# Reshaping a minibinder for a Vibrio DUF6538 protein

Our target was a DUF6538 domain-containing protein from Vibrio: MSNIMASPYKHPQTGVYYFRMAVPKKLVPIIGKTVFKKSLQTKNLSEAKPRFTECLSDAQKQIAVAQLKLSNSSNVVLNVRDCAIIAERWYEHVKNEVDTSGNYDLFLKRDVDAEGSVHEFGLSDTLSLYGSEVDTATPEQLQELADELKEFIVAQLDREGLVVSSHSESFRQLAVAFYHYIHRIEALCRARYNRDYGYEAISNPIADKPLSVNPSANKRQPKRQKASQYSISNVFKRYHCSGIVNLAT

Our starting design was a 71-residue minibinder: MTLKEIFKKNLFSKDFDSIEEFNQYLYKQRKEARKKASGIKDKNELRREFAKLRKVAEEAKEELLEKLKKQ

Structure prediction before any mutation:
Amino acid sequence: MSNIMASPYKHPQTGVYYFRMAVPKKLVPIIGKTVFKKSLQTKNLSEAKPRFTECLSDAQKQIAVAQLKLSNSSNVVLNVRDCAIIAERWYEHVKNEVDTSGNYDLFLKRDVDAEGSVHEFGLSDTLSLYGSEVDTATPEQLQELADELKEFIVAQLDREGLVVSSHSESFRQLAVAFYHYIHRIEALCRARYNRDYGYEAISNPIADKPLSVNPSANKRQPKRQKASQYSISNVFKRYHCSGIVNLAT
Amino acid sequence: MTLKEIFKKNLFSKDFDSIEEFNQYLYKQRKEARKKASGIKDKNELRREFAKLRKVAEEAKEELLEKLKKQ
Repeated sequence: MSNIMASPYKHPQTGVYYFRMAVPKKLVPIIGKTVFKKSLQTKNLSEAKPRFTECLSDAQKQIAVAQLKLSNSSNVVLNVRDCAIIAERWYEHVKNEVDTSGNYDLFLKRDVDAEGSVHEFGLSDTLSLYGSEVDTATPEQLQELADELKEFIVAQLDREGLVVSSHSESFRQLAVAFYHYIHRIEALCRARYNRDYGYEAISNPIADKPLSVNPSANKRQPKRQKASQYSISNVFKRYHCSGIVNLAT
Repeated sequence: MTLKEIFKKNLFSKDFDSIEEFNQYLYKQRKEARKKASGIKDKNELRREFAKLRKVAEEAKEELLEKLKKQ
């Protein structure tokens, strides 16, 4: 398949130059045209070239807007229960990762000072909201929390086969759910530091309950999952445990 | 002044008419504290500092709740 750049088209009878560019088939219903076509109002190629460039830029902007509209129409809307289920599935993923690695520092750091006193410092201590303030937070505050947790949320959504816009109410609801499960992860890590391997932070598990939304059966054949690219260690190293420290700047 | 001392001074030097007003001010003060903490490169040191700030915030909130209860 070749990348053929569009160029000014000279009308065979009038000699007037035109901009012409095919609309991608997926975007035709959104844009309402099969082709962008516009007279450059000149028979002079030197005059046509800058006008062509302007038309191409405008057409590319329209294509970008249409692609965004198409992506948004495939987004799901999640209810509160779905958000809790997704967050608990994320918790179970994290539990398996930390139990396999033995590395709890990503969520709960334990230090012993010179006097022998034990101090614990949670990931939640560095987040923009404290405790129950999540319940009274404005949408703007919840969006900041969502941005802080974005890599965790997106990685889990990818495992679910779901597309949710990171600026949507559903995404902010996911952030609230994930925030509460971070506290459960910290409790799990605290138990593991104390060699309590039987501790369970979840008394009434919901992770195996079905969501009210389907990962679409209408989607193309599932692509290979990128779960290894979204391992807890890789996400934390690039973005959140180190990145929350860096994002505080 | 330490990050904790600045944060404590700011939270305790202002009167609040409601928990909602306090929570909005607290949010702003945490953002300012994160900016001031940008020079801390050790992630464990940063977590220690922010844990101190959380304790100060809880103390300030408890004091405000007692004050509002007596109105």

The site centered on the target's F121 to Y130, bordered by the acidic D105, D111, E133 and E144, and the binder faced it with helices 2 and 3. Every structure and outcome here was computed, with no experimental confirmation.

Each round made replacements in the parent, the best design so far. Replaced residues always belonged to the binder, and their contact partners to the target.

## Round 1: Y27N, R47F, F50T

On helix 2, Y27 touched L129, Q141 and E144. On helix 3, R47 met F121 and the D105 and L106 backbone, while F50 met T126. The replacements greatly weakened predicted binding. No reliable pose emerged, perhaps because two contacting rings vanished together.

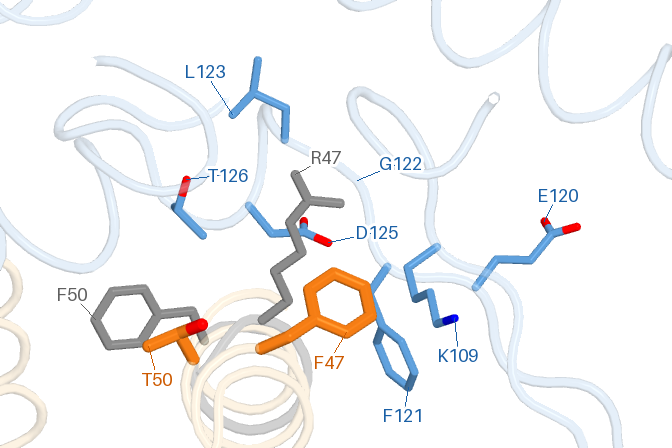
R47F and F50T overlaid on the parent's pose near F121 and T126, with old side chains gray, new ones orange and target residues blue. Here and below, any dashes link polar atoms that lie close in one sampled model; a bond that most other predictions lack is treated as absent in the text.

## Round 2: R30T, R34P

These helix 2 arginines formed salt bridges with E133 and E144. The target found this variant a far looser partner in the prediction. It could not be placed confidently; both charges were gone, and proline probably disturbed the helix.

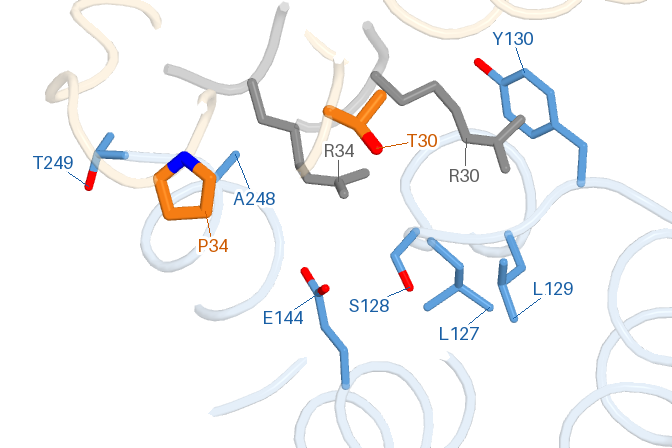
R30T and R34P overlaid on the parent's pose near target S128, Y130 and E144.

## Round 3: I40V, R54I, A57M

I40 sat in a loop without a steady partner, R54 paired with D125, and both R54 and A57 touched Y130. The binder showed a large loss in predicted affinity. Its pose was uncertain, possibly for want of the D125 salt bridge.

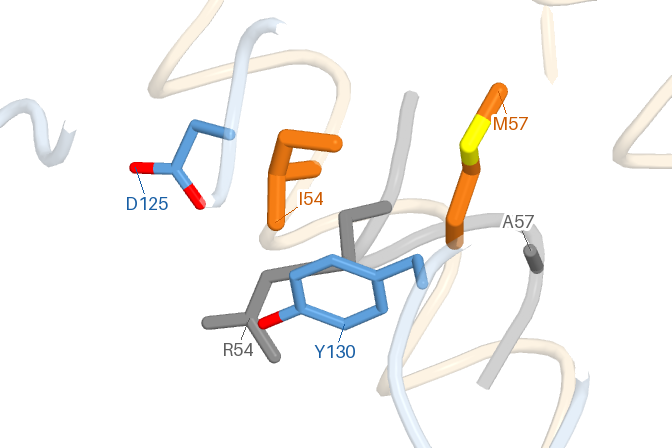
R54I and A57M beside target D125 and Y130.

## Round 4: R47L, A57V

Recall that R47 hydrogen-bonded to target backbone and A57 touched Y130. This pair left predicted binding about the same, and the parent stayed. In a shifted pose, L47 retained F121 and V57 retained Y130, suggesting that those backbone bonds were dispensable.

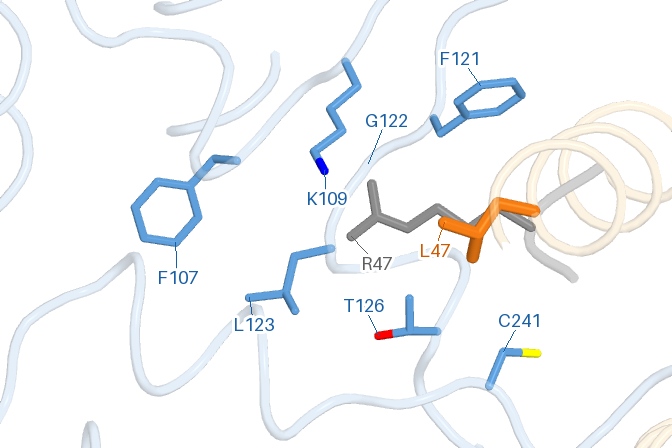
R47L near target F107 and F121.

## Round 5: Y27W, L46F

Y27 hydrogen-bonded to E144, while L46, on helix 3, had no steady partner. The target gained a tighter predicted partner, which became the parent. W27 kept that bond and spread onto S128 and E140, and F46 reached T126 and V245. Either ring may have helped by burying more surface.

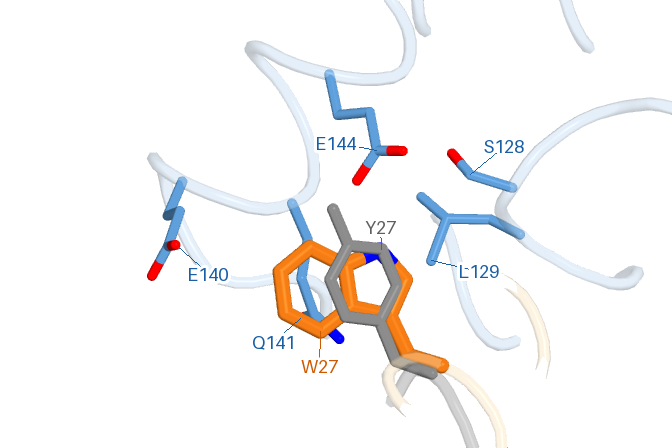
Y27W among target L129, E140, Q141 and E144.

## Round 6: R47V, A51M, R54D

Along helix 3, R47 held target backbone, A51 touched F121 and R54 paired with D125. Computed affinity fell far below the parent's. There was no dependable pose to inspect, but an aspartate facing D125 would probably be repelled.

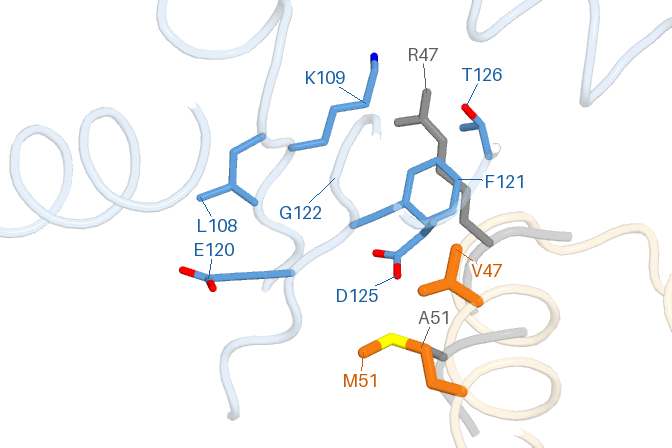
R47V and A51M near target F121 and D125.

## Round 7: R30K, R48N

In this parent, R30 leaned on Y130, while R48 paired with D111 and touched F121. The replacements weakened modelled binding. K30 bonded to E133 and the S128 backbone, but N48 held nothing steadily, making that shorter, neutral side chain the likelier cause.

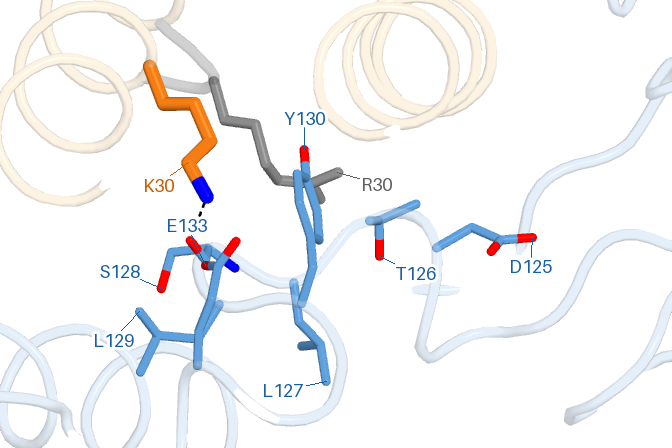
R30K near target S128, Y130 and E133.

## Round 8: K43Q, L53R

On helix 3, K43 only grazed F236, and L53 grazed Y130. The prediction gave the target a looser partner. Q43 had no steady contact and R53 still only brushed Y130, so these contacts explain little.

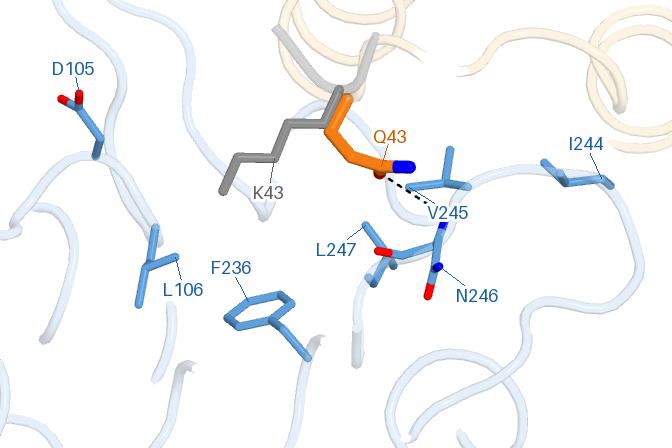
K43Q near target D105, F236 and V245.

## Round 9: R30Q, F46L

R30 lay against Y130, and F46 against T126 and V245. The binder lost predicted affinity. Q30 hydrogen-bonded to Y130, L46 moved to I244, and the binder's R34 lost a salt bridge to E148. The missing charge or the missing ring could have mattered.

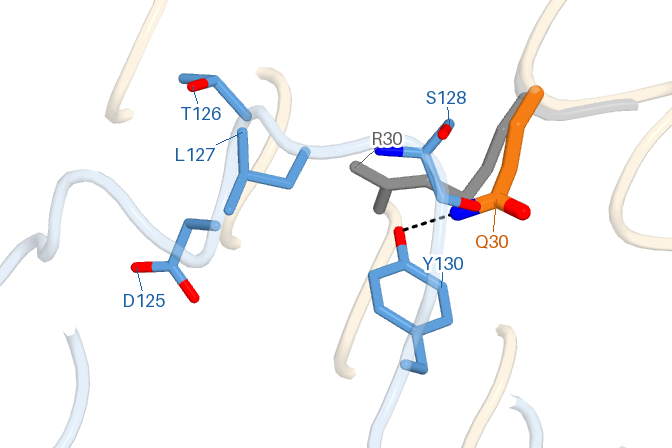
R30Q beside target S128 and Y130.

## Round 10: R47W, F50A

R47 still held the D105 and L106 backbone, while F50 only skimmed D125 and Y130. The pair strengthened predicted binding and was carried forward. The pose shifted, with W47 nestled among F107, K109, F121, G122, L123 and T126, and A50 against T126 and L129. Plausibly the broad indole filled this partly hydrophobic patch while alanine made room.

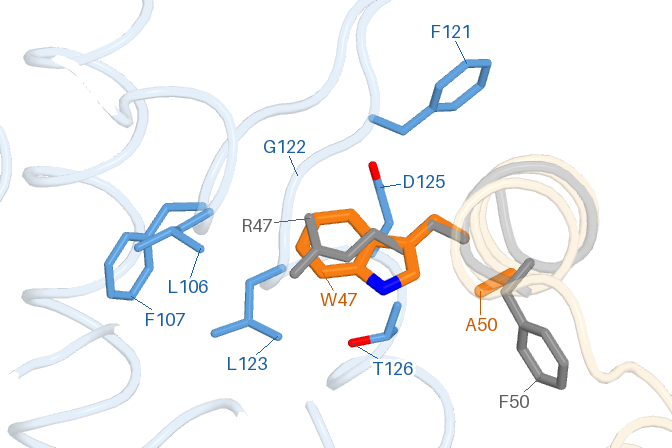
R47W and F50A among target F107, F121, L123 and T126.

## Round 11: W27Y, R34I, K43Y

W27 now touched Q141 and E144, R34 held L129, Y130 and E144, and K43 grazed F236. The variant was modelled as a far looser partner. In a shifted pose, Y27 bonded to E144 and Y43 met F236, but I34 held nothing steadily, pointing to the lost arginine as a likely cause.

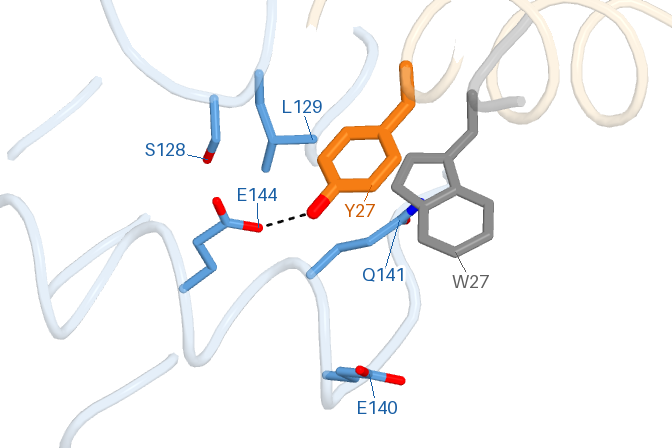
W27Y near target L129, Q141 and E144.

## Round 12: R30K, G39M, F46H

R30 bonded to E133 and the S128 backbone, loop residue G39 had no steady partner, and F46 touched T126. Predicted affinity was about level with the parent, which stayed. The pose moved, K30 kept both bonds, and neither M39 nor H46 made lasting contact. Lysine apparently could stand in for arginine, and F46 seemed nonessential.

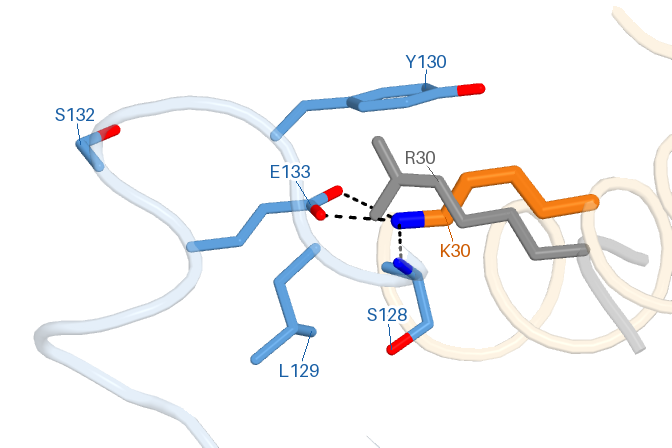
R30K beside target S128, Y130 and E133.

## Round 13: R30S, W47M, K61Y

R30 paired with E133, W47 filled the F121 patch, and K61, on helix 3, brushed E133. Together the replacements sharply weakened computed binding. With the pose shifted, S30 touched Y130, Y61 touched S132, and M47 kept only F121 and T126. Losing both a salt bridge and the indole's breadth probably hurt.

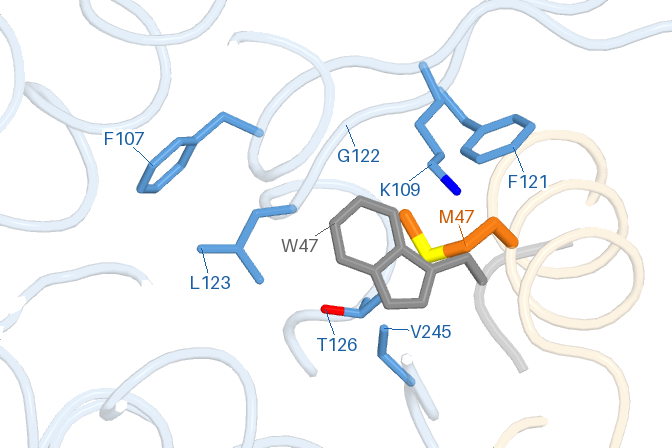
W47M near target F107, F121 and T126.

## Round 14: D15E, I19M, N44Y

Neither D15, in a loop, nor I19, on helix 2, had a steady partner; N44, on helix 3, touched K109. The target found a tighter partner in the prediction, and all three replacements were kept. Y44 lay against D105 and K109 and hydrogen-bonded to both the side chain and backbone of D105. Since E15 and M19 stayed out of contact, tyrosine was the likeliest contributor.

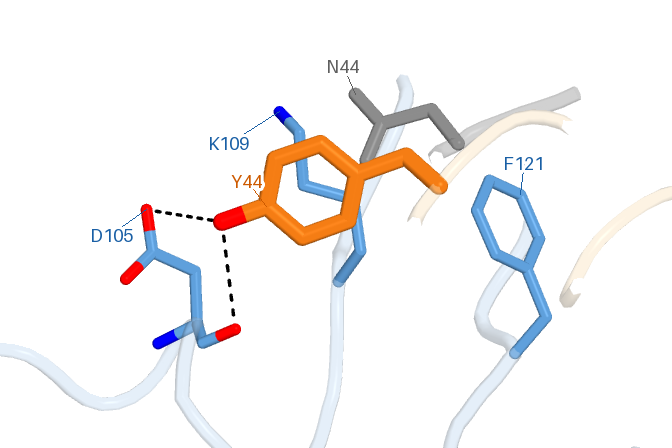
N44Y beside target D105, K109 and F121.

## Round 15: R34T, R54H

R34 bonded to E144 and the L129 backbone, and R54 to S124, D125 and H183. Predicted affinity dropped steeply. T34 merely grazed T126, while H54 touched D125 and Y130 without a salt bridge. These shorter side chains probably lacked the reach and charge that the target's acids favored.

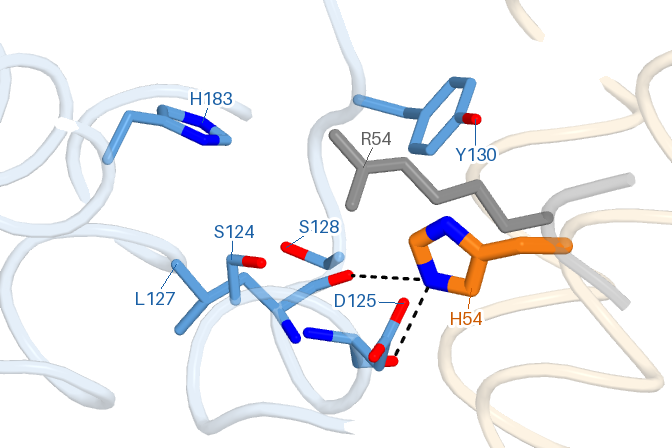
R54H among target S124, D125, Y130 and H183.

## Round 16: R34L, K43Q

R34 again began paired with E144, and K43 rested on F236. The replacements weakened predicted binding. In a shifted pose, L34 found T126 and L247, and Q43 hydrogen-bonded to K109, apparently too little to repay the arginine's lost bonds.

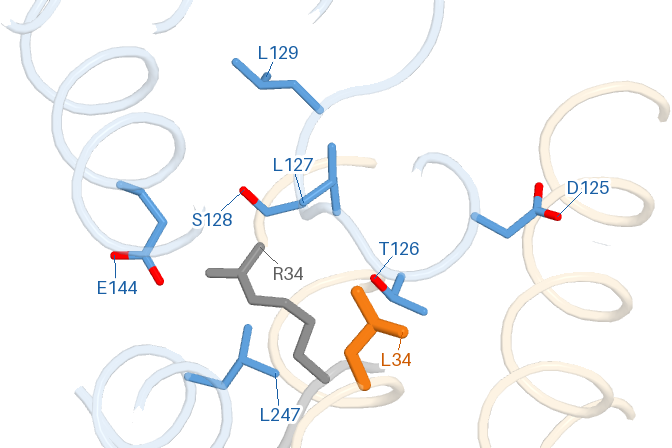
R34L near target T126, E144 and L247.

## Round 17: R30H, F46L, A50F

R30 paired with E133, F46 touched T126 and L129, and A50 sat against D125 and L129. The result was a looser predicted partner. H30 bonded to target backbone without the salt bridge, L46 made only glancing contact, and F50 met D125 and T126. The pose shifted, drawing the binder's R34 off L129 and Y130, perhaps because of the added bulk at position 50.

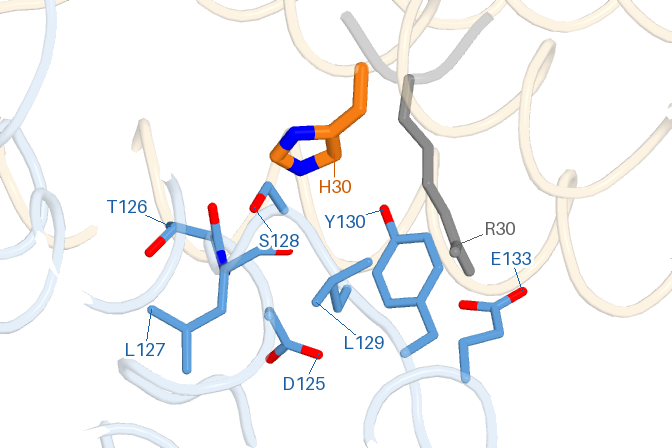
R30H near target T126, L127, Y130 and E133.

## Y27W, L46F, R47W, F50A, D15E, I19M and N44Y together

The best design came from round 14 and carried the replacements of rounds 5 and 10 as well: MTLKEIFKKNLFSKEFDSMEEFNQYLWKQRKEARKKASGIKDKYEFWREAAKLRKVAEEAKEELLEKLKKQ

Its predicted binding was far better than the starting design's, with a confidently modelled interface.

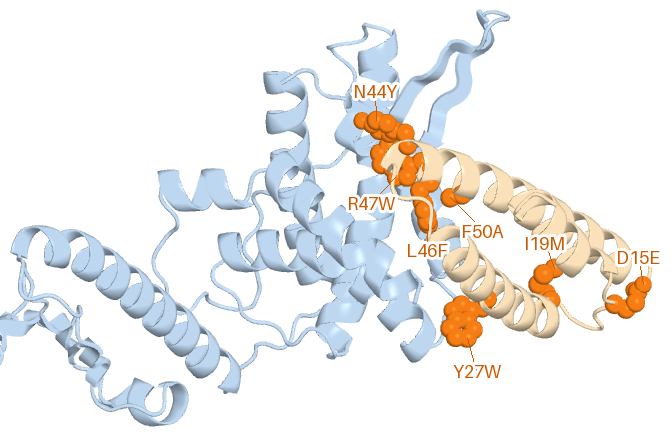
The final complex, with the target pale blue, the binder pale orange and changed side chains as orange spheres.

So what did this target want? Replacements always came in groups, so individual assignments remain inferences. The predictions favored long, positive binder side chains facing the target's acids: arginine at 34 for E144, at 54 for D125 and at 48 for D111, and arginine or lysine at 30 for E133.

They also favored binder aromatics, with W47 in the patch around F107 and F121, Y44 at D105, and W27 by Q141 and E144, alongside a small A50. Position 46 appeared more forgiving. They disfavored variants that shortened and neutralized those charged anchors, put an acid opposite D125, placed proline in helix 2, or traded W47 for a slimmer side chain.